# Fitting a minibinder to a diguanylate cyclase

This site on a diguanylate cyclase from Chitinivibrio alkaliphilus poses a mixed chemical problem: nonpolar side chains lie among charged groups and polar loops, so a binder must cover greasy surface without stranding charges or hydrogen-bonding groups. All structures and changes in binding described here come from computation, not measurement.

Target sequence: MIELQCSLIEAQKLLQHQATHDPLTGILNRRAIMEALSKEWARFTRTKNNFTLGFVDIDHFKKINDLFGHSIGDDTLKEICESFTSSLREYDVFGRYGGEEFLIISPQTTLPDHLSIYERKREEIAKKSIHKENRTHPLSVSIGVASSHEASSLDELVSLADTRLYAAKESGRNAVVYT

Starting binder: NEEIIKRLQLIQYNLFVAIFRVEDMYESAIKKGEDPGVTKAEVELFAKNTKQTVDDIAVVIEKLRQ

In silico complex, binder last:
């Protein structure tokens, strides 16, 4: 009886993990990251403790896939995710929003005071190259960052971060935009 | 052989940078309503030929590692 209960608990934990994580990268999937964001927004509206949202996109990802195939693109995704997860703060949340898009939720942060959280991650990625199948290519990301105090709703917060991501790409990519 | 391989990897890196830069310059000109001086087909041909060079270098690296 106790062994069966332990096995059922472990099976439920595995199924929960599979339902909340991206199978390629191992980070939170879109549903899970959006649930985490909703919870953090609710906490913000209740407590007024600020958080920041980073909207991340891989520079030139479509061209990498078009020229060298999805296998190299998948390795690029994995490398980005490993770099971000290796330096997450205790309560930071990181998830895959789309094919090449990611979200970072950083509780108890403000701008510009905590901008370095995002700039260090961008810089660390920019120093890397992808080495796969005897091919080497550069790696960089663009990031749009918004503070919860800047928005009246969760939808507005996401839209603001996305607009700033677009500005980062327009400025020449490999950049963080927070204003 | 490791020194040679590192040099070849740097060449591959710089070839990718060239592809990205040419595409960025083309896209920027089109967005601004300016004449990019080349067609989209010419940009794509440059990228394809440059990729072939990256692939040729990959073959050389493979042989050096045998």
């Amino acid at each position: 009886m106790i062994e069966l209960q332990c096995s059922l608990i472990e099976a439920q934990k595995l199924l929960q993990h599979q339902a909340t994580h991206d199978p390629l990268t191992g980070i939170l999937n879109r549903r899970a990251i959006m649930e985490a964001l909703s919870k953090e927004w609710a906490r913000f509206t209740r407590t007024k403790n600020n958080f920041t949202l980073g909207f991340v996109d891989i520079d030139h990802f479509k061209k990498i896939n078009d020229l060298f195939g999805h296998s190299i693109g998948d390795d690029t995704l994995k490398e980005i995710c490993e770099s971000f997860t290796s330096s997450l703060r205790e309560y930071d949340v990181f998830g895959r929003y789309g094919g090449e898009e990611f979200l970072i939720i950083s509780p108890q942060t403000t701008l510009p005071d905590h901008l370095s959280i995002y700039e260090r991650k961008r810089e660390e990625i920019a120093k890397k190259s992808i080495h796969k199948e005897n091919r080497t290519h550069p790696l960089s990301v663009s990031i749009g960052v918004a503070s919860s105090h800047e928005a009246s709703s969760l939808d507005e917060l996401v839209s603001l971060a996305d607009t700033r991501l677009y500005a980062a790409k327009e400025s020449g990519r490999n950049a963080v935009v927070y204003t | 052989n490791e020194e040679i391989i590192k040099r070849l990897q740097l060449i591959q890196y710089n070839l990718f940078v060239a592809i990205f830069r040419v595409e960025d310059m083309y896209e920027s000109a089109i967005k601004k309503g300016e004449d990019p001086g080349v067609t989209k087909a010419e940009v794509e041909l440059f990228a394809k030929n440059t990729k072939q060079t990256v692939d040729d270098i990959a073959v050389v690296i493979e042989k050096l590692r045998q």

The 66-residue binder meets the target through helices 1 and 2. Each design mutates the current lead, initially the starting binder, and is compared with it. Target residues are identified as such, and all others are the binder's.

## Isoleucine in place of Phe16, leucine in place of Phe20

On helix 1, Phe16 touches the target's Phe68, Thr136, His137 and Pro138, and Phe20 touches the target's His60, Lys63, Ile64 and Pro138. What do smaller nonpolar side chains do here?

Result: Predicted binding is improved, and this design becomes the current lead. Ile16 gives up target Thr136 and Leu20 target Pro138, while Asp24 and Glu27 gain salt bridges to target Lys63. Less bulk may let the helix settle better, though neither mutation can be credited alone.

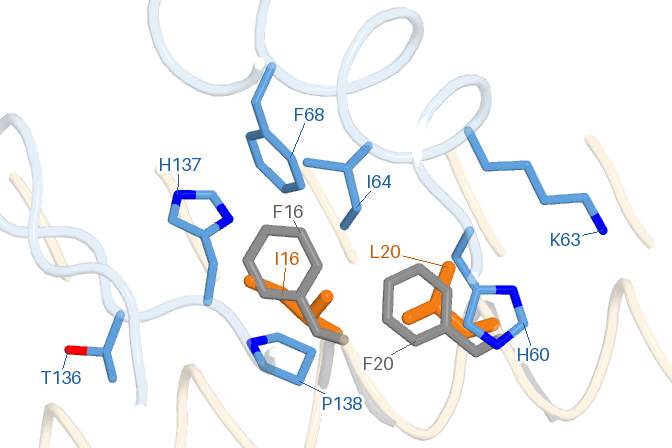
Ile16 and Leu20 are shown near target Ile64, Phe68 and Pro138, with old side chains gray, new ones orange and target residues blue. Each close-up shows one of several predicted models, with close polar atoms joined by dashes; a bond that most other predictions lack is treated as absent in the text.

## Arginine in place of Lys51, valine in place of Ile61

On helix 2, Lys51 lies against the target's Leu67 and Phe68, and Ile61 against the target's Asn134. How do these conservative mutations fare?

Result: Predicted binding is greatly reduced, and no reliable binding arrangement emerges. Arginine's broad tip may fit poorly, or valine may be too short.

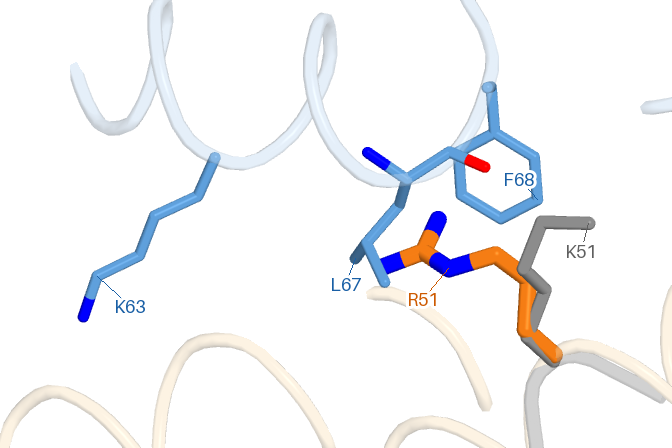
Arg51, overlaid on the earlier pose, appears with target Lys63, Leu67 and Phe68.

## Valine in place of Gln9, phenylalanine in place of Tyr13

On helix 1, Gln9 grazes the target's His131 and Thr136, while Tyr13 rests on the target's Thr136, His137 and Pro138. What follows from removing their polar groups?

Result: The pair is expected to reduce affinity sharply, and the binder's placement becomes uncertain. This edge of the site may prefer polar side chains.

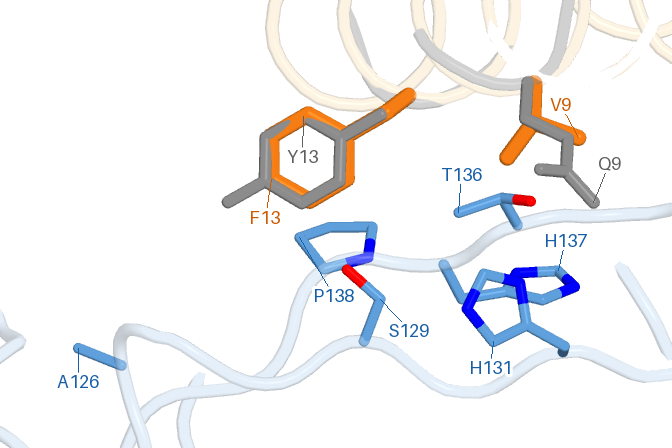
Val9 and Phe13, overlaid on the earlier pose, appear with target His131, Thr136 and Pro138.

## Leucine in place of Gln12

Gln12, on helix 1, hydrogen-bonds to the backbone of the target's Asn134 and Thr136 and touches the target's Arg135. How does a nonpolar residue of similar size compare?

Result: This single mutation is predicted to diminish binding greatly, leaving no dependable model of the complex. Leucine cannot make those hydrogen bonds, which probably anchor the helix.

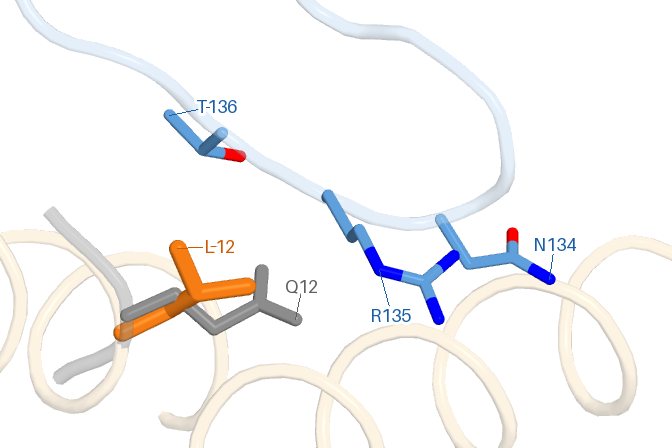
Leu12, overlaid on the earlier pose, appears with target Asn134, Arg135 and Thr136.

## Tryptophan in place of Ile16, aspartate in place of Glu27

Ile16 touches the target's Phe68, His137 and Pro138, and Glu27, farther along helix 1, pairs with target Lys63. What do a larger ring and a shorter acid do?

Result: Predicted binding is reduced. Trp16 trades target Phe68 for target Leu67, and Asp27 makes no lasting contact. Leu20 loses target Ile64 and Asp24 its bridge to target Lys63, although Gln12 and Lys32 gain polar contacts. The ring may shift the helix, and aspartate may lack reach.

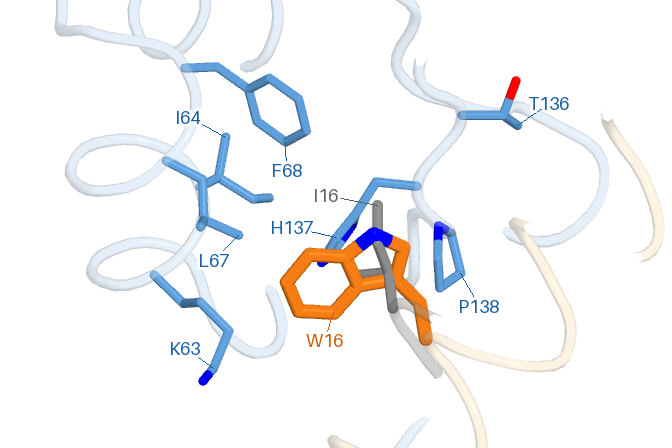
Trp16 is shown with target Leu67, Phe68, His137 and Pro138.

## Asparagine in place of Asp24, tyrosine in place of Lys51

Asp24, on helix 1, hydrogen-bonds to the target's His60 and pairs with the target's Lys63 and Arg173. Lys51 lies against target Leu67 and Phe68. What happens when both become neutral?

Result: Expected affinity falls steeply, with no trustworthy placement. Asparagine cannot form the salt bridges, though tyrosine's bulk could also be responsible.

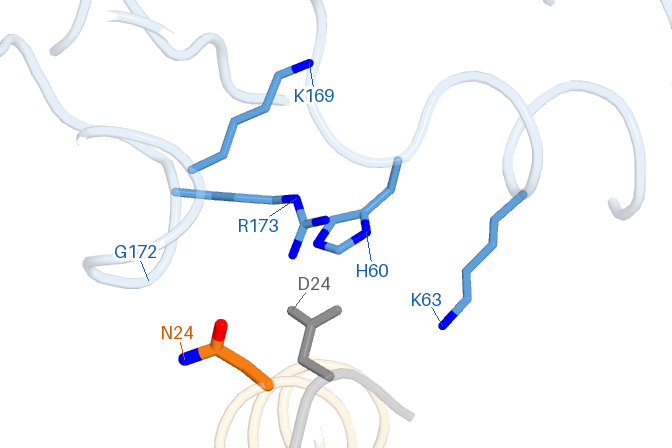
Asn24 is shown with target His60, Lys63 and Arg173.

## Alanine in place of Glu23, arginine in place of Ile61

Glu23, on helix 1, only brushes target Lys63, and Ile61 touches target Asn134. What comes of trimming one and lengthening the other?

Result: Predicted binding is greatly reduced, and the arrangement is unresolved. Arg61 would bring positive charge near target Arg135, but the lost acid may also matter.

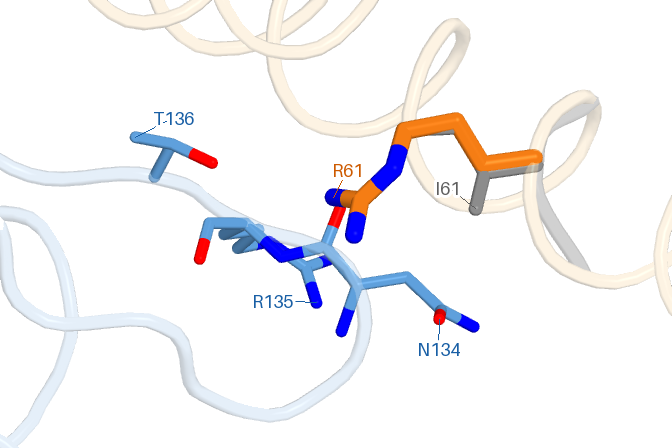
Arg61, overlaid on the earlier pose, appears with target Asn134, Arg135 and Thr136.

## Lysine in place of Glu27, phenylalanine in place of Lys31

Glu27 pairs with target Lys63. Lys31, also on helix 1, hydrogen-bonds to target Tyr166 and pairs with target Glu170. How do a reversed charge and an aromatic ring fare?

Result: Together they are predicted to diminish binding severely, and no convincing complex forms. Both salt bridges become impossible, and Lys27 probably repels target Lys63.

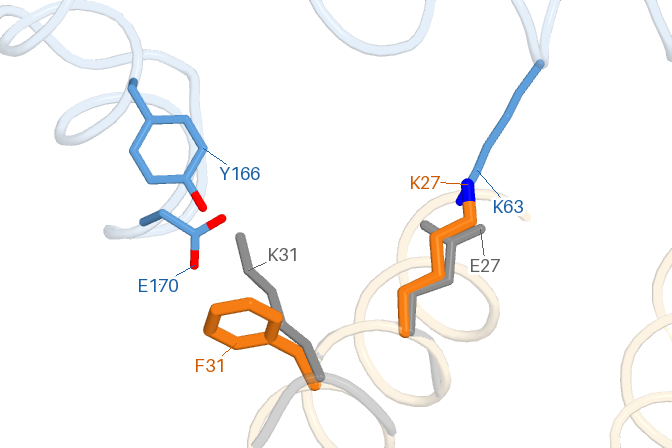
Lys27 and Phe31, overlaid on the earlier pose, appear with target Lys63, Tyr166 and Glu170.

## Histidine in place of Asp24, tyrosine in place of Lys51

Asp24 engages target His60, Lys63 and Arg173, and Lys51 touches target Leu67 and Phe68. What do rings at both positions do?

Result: Predicted binding is again greatly reduced, without a reliable placement. Losing the acid is a plausible cause, but both designs that replace Asp24 also carry Tyr51, so the effects cannot be separated.

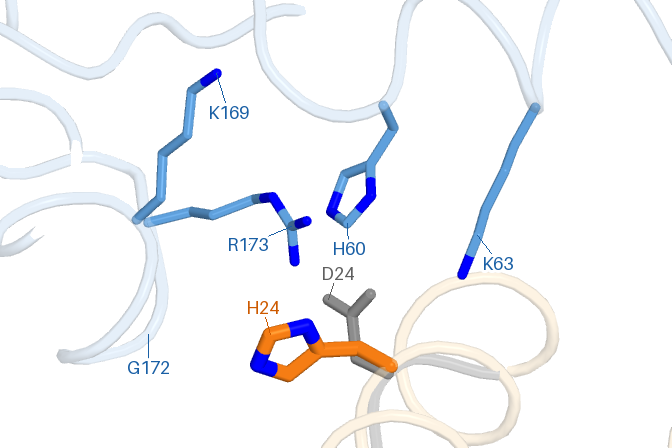
His24, overlaid on the earlier pose, appears with target His60, Lys63 and Arg173.

## Lysine in place of Tyr13, methionine in place of Glu23

Tyr13 rests on target Thr136, His137 and Pro138, and Glu23 brushes target Lys63. What do long, flexible side chains do here?

Result: The pair is predicted to boost binding, and both mutations enter the current lead. Lys13 hydrogen-bonds to target Ser129 while still touching target Pro138, and Met23 lies against target Lys63. Ala58 loses target Arg135. Lysine's carbon chain and polar tip seem suited to this mixed surface.

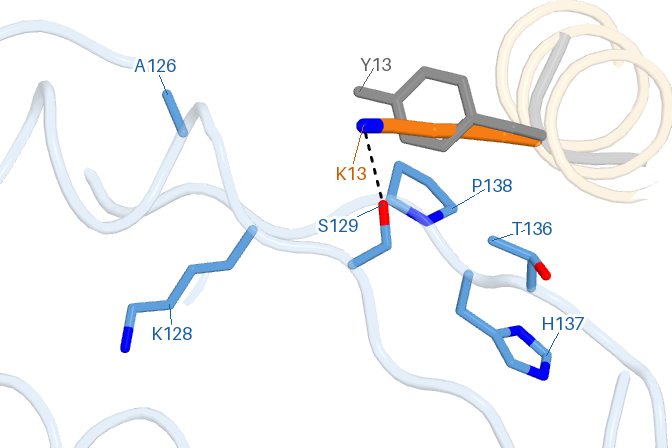
Lys13 is shown with target Ser129, Thr136, His137 and Pro138.

## Threonine in place of Leu20, tyrosine in place of Met23

Leu20 touches target His60, Lys63 and Ile64, and Met23 lies against target Lys63. How do a small polar residue and a large ring compare?

Result: They are expected to reduce affinity greatly, and the binder finds no clear position. Threonine may cover target Ile64 poorly, or tyrosine may crowd target Lys63.

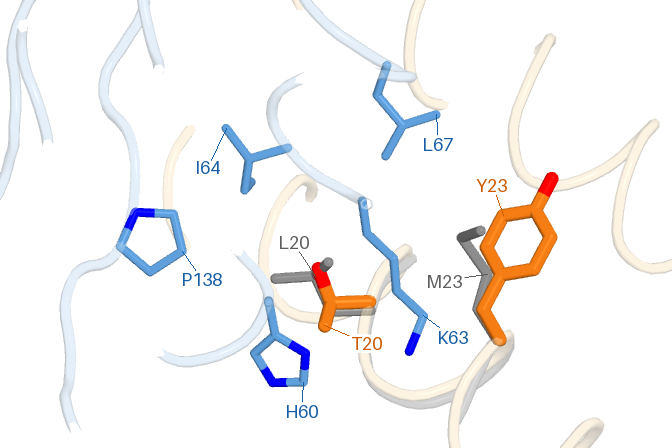
Thr20 and Tyr23, overlaid on the earlier pose, appear with target His60, Lys63 and Ile64.

## Glutamine in place of Leu20, serine in place of Ala58

Leu20 covers target His60, Lys63 and Ile64, while Ala58, on helix 2, touches target Asn134. What does added polarity do?

Result: Predicted binding drops sharply, with no dependable arrangement. Burying an amide against target Ile64 is probably costly, though serine may contribute.

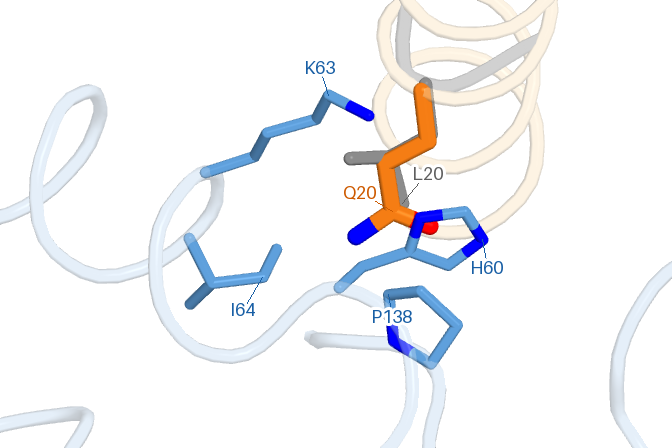
Gln20, overlaid on the earlier pose, appears with target His60, Lys63 and Ile64.

## Proline in place of Asp55, threonine in place of Glu62

On helix 2, Asp55 forms a salt bridge with target Arg135, and Glu62 hydrogen-bonds to target Asn134. What follows from replacing both acids?

Result: Expected affinity is much lower, and the complex is poorly defined. Proline removes the salt bridge and may kink the helix, while threonine may fall short of target Asn134.

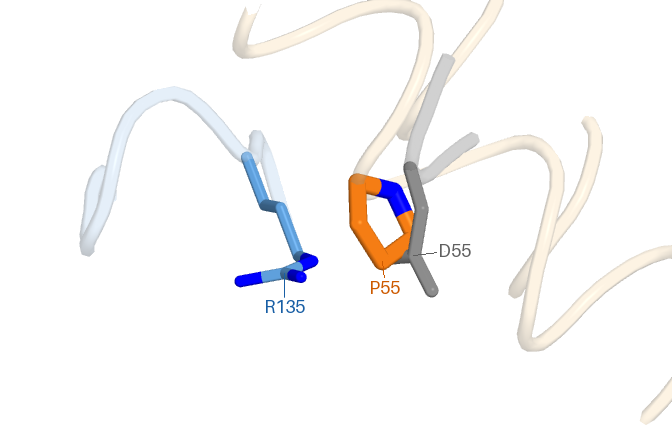
Pro55, overlaid on the earlier pose, appears with target Arg135.

## Threonine in place of Val17

Val17, on helix 1, rests against target Pro138. What does swapping a methyl group for a hydroxyl do?

Result: The mutation is expected to enhance affinity and joins the current lead. Thr17 only grazes target Pro138, while Asp24 now lies against target His60 and Ala58 regains target Arg135. The helices may settle slightly differently, but the contacts do not clearly explain the gain.

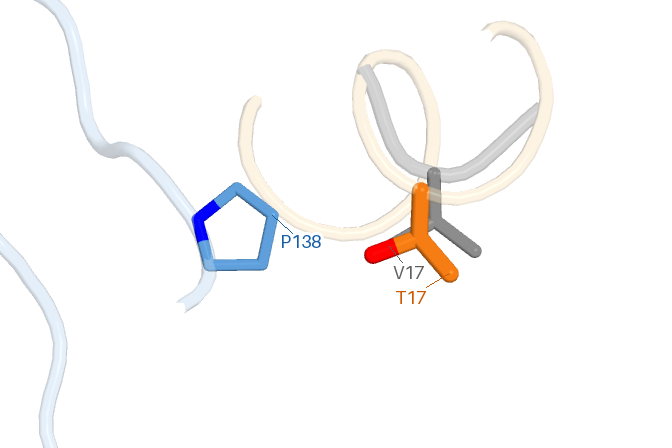
Thr17 is shown with target Pro138.

## Tyrosine in place of Ile16, histidine in place of Leu20

Ile16 touches target Phe68, His137 and Pro138, and Leu20 touches target His60, Lys63 and Ile64. How do polar rings fare here?

Result: Predicted binding is greatly reduced, and the placement is unreliable. Both mutations bring bulk and polarity to a largely nonpolar patch, and either could be the cause.

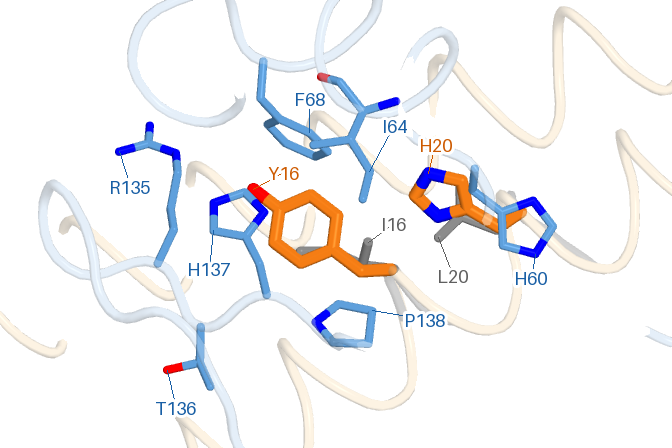
Tyr16 and His20, overlaid on the earlier pose, appear with target Ile64, Phe68 and Pro138.

## Tyrosine in place of Lys13

Lys13 hydrogen-bonds to target Ser129 and touches target Pro138. What happens when the original residue returns?

Result: This reversal is predicted to diminish binding greatly, leaving no convincing complex. It isolates lysine's value in the current lead, perhaps through the bond to target Ser129. Earlier leads tolerated tyrosine, so its effect seems to depend on the surrounding residues.

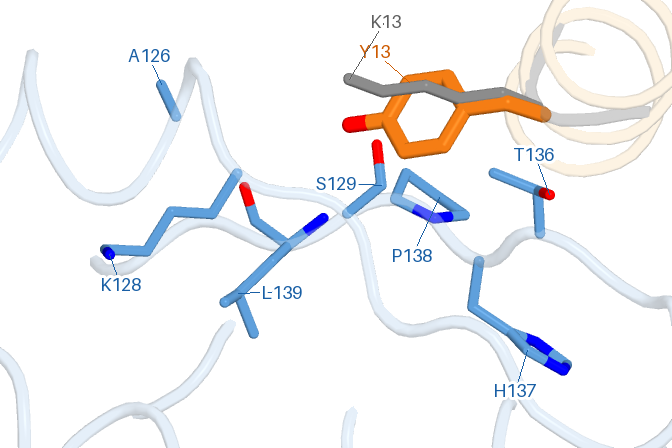
Tyr13, overlaid on the earlier pose, appears with target Ser129, His137 and Pro138.

## Arginine in place of Lys31, leucine in place of Glu34

Lys31 hydrogen-bonds to target Tyr166 and pairs with target Glu170. Glu34, in a loop, makes no lasting target contact. What do a different base and a nonpolar loop residue do?

Result: Predicted binding is improved, and both mutations enter the current lead. Arg31 loses target Tyr166 but keeps the bridge to target Glu170, which Lys32 now also engages. Leu34 makes no lasting contact. Removing a nearby acid may favor these bridges, but neither mutation is tested alone.

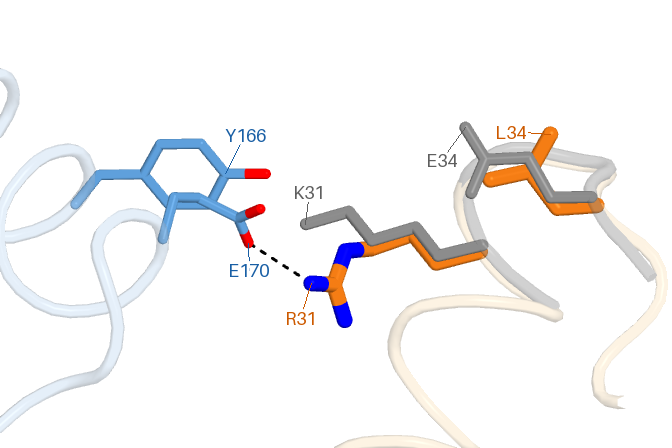
Arg31 and Leu34 are shown with target Tyr166 and Glu170.

## Histidine in place of Lys13, tyrosine in place of Val54

Lys13 bonds to target Ser129 and touches target Pro138, while Val54, on helix 2, touches target Arg135. What do rings do here?

Result: The pair is expected to reduce affinity greatly. His13 keeps target Pro138 but loses target Ser129. Tyr54 touches target Phe68, Arg135 and Thr136 and hydrogen-bonds to the backbone of target Thr136. However, Ile16 loses target His137, Leu20 target Ile64, and Lys51 target Leu67. Tyrosine may wedge the surfaces apart, and the lost bond at position 13 may also count.

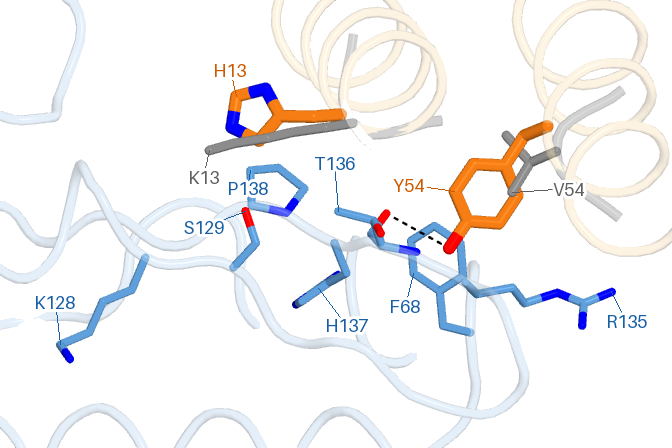
His13 and Tyr54 are shown with target Phe68, Ser129, Arg135, Thr136 and Pro138.

## The resulting binder

The best design carries Lys13, Ile16, Thr17, Leu20, Met23, Arg31 and Leu34. Its predicted binding is greatly improved over the start, and its interface is modelled with confidence.

Final binder: NEEIIKRLQLIQKNLITAILRVMDMYESAIRKGLDPGVTKAEVELFAKNTKQTVDDIAVVIEKLRQ

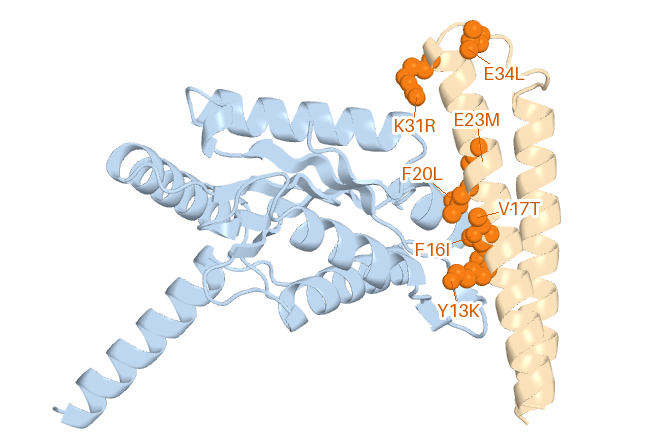
The whole complex is shown with the target pale blue, the binder pale orange and the changed side chains as orange spheres.

## What this target wants from a binder

The predictions favor medium-sized aliphatic residues at the center: isoleucine at 16 against target Phe68, His137 and Pro138, and leucine at 20 against target Ile64, with Met23 alongside. Single mutations support glutamine at 12 for backbone hydrogen bonds, lysine at 13 near target Ser129, and threonine at 17.

Around this center, the favored designs match charges: Asp24 with target Arg173, Glu27 with target Lys63, Arg31 and Lys32 with target Glu170, and Asp55 with target Arg135. They also keep Lys51 against target Leu67 and Phe68, compact residues at 54 and 58, and Ile61, Glu62 and Arg65 around target Asn134.

The predictions disfavor leucine at 12 and, in the later lead, tyrosine at 13. Less certainly, since the evidence comes from paired mutations, they argue against large rings at 16, 51 or 54, polar residues at 20, proline within helix 2, and loss of these charge pairs.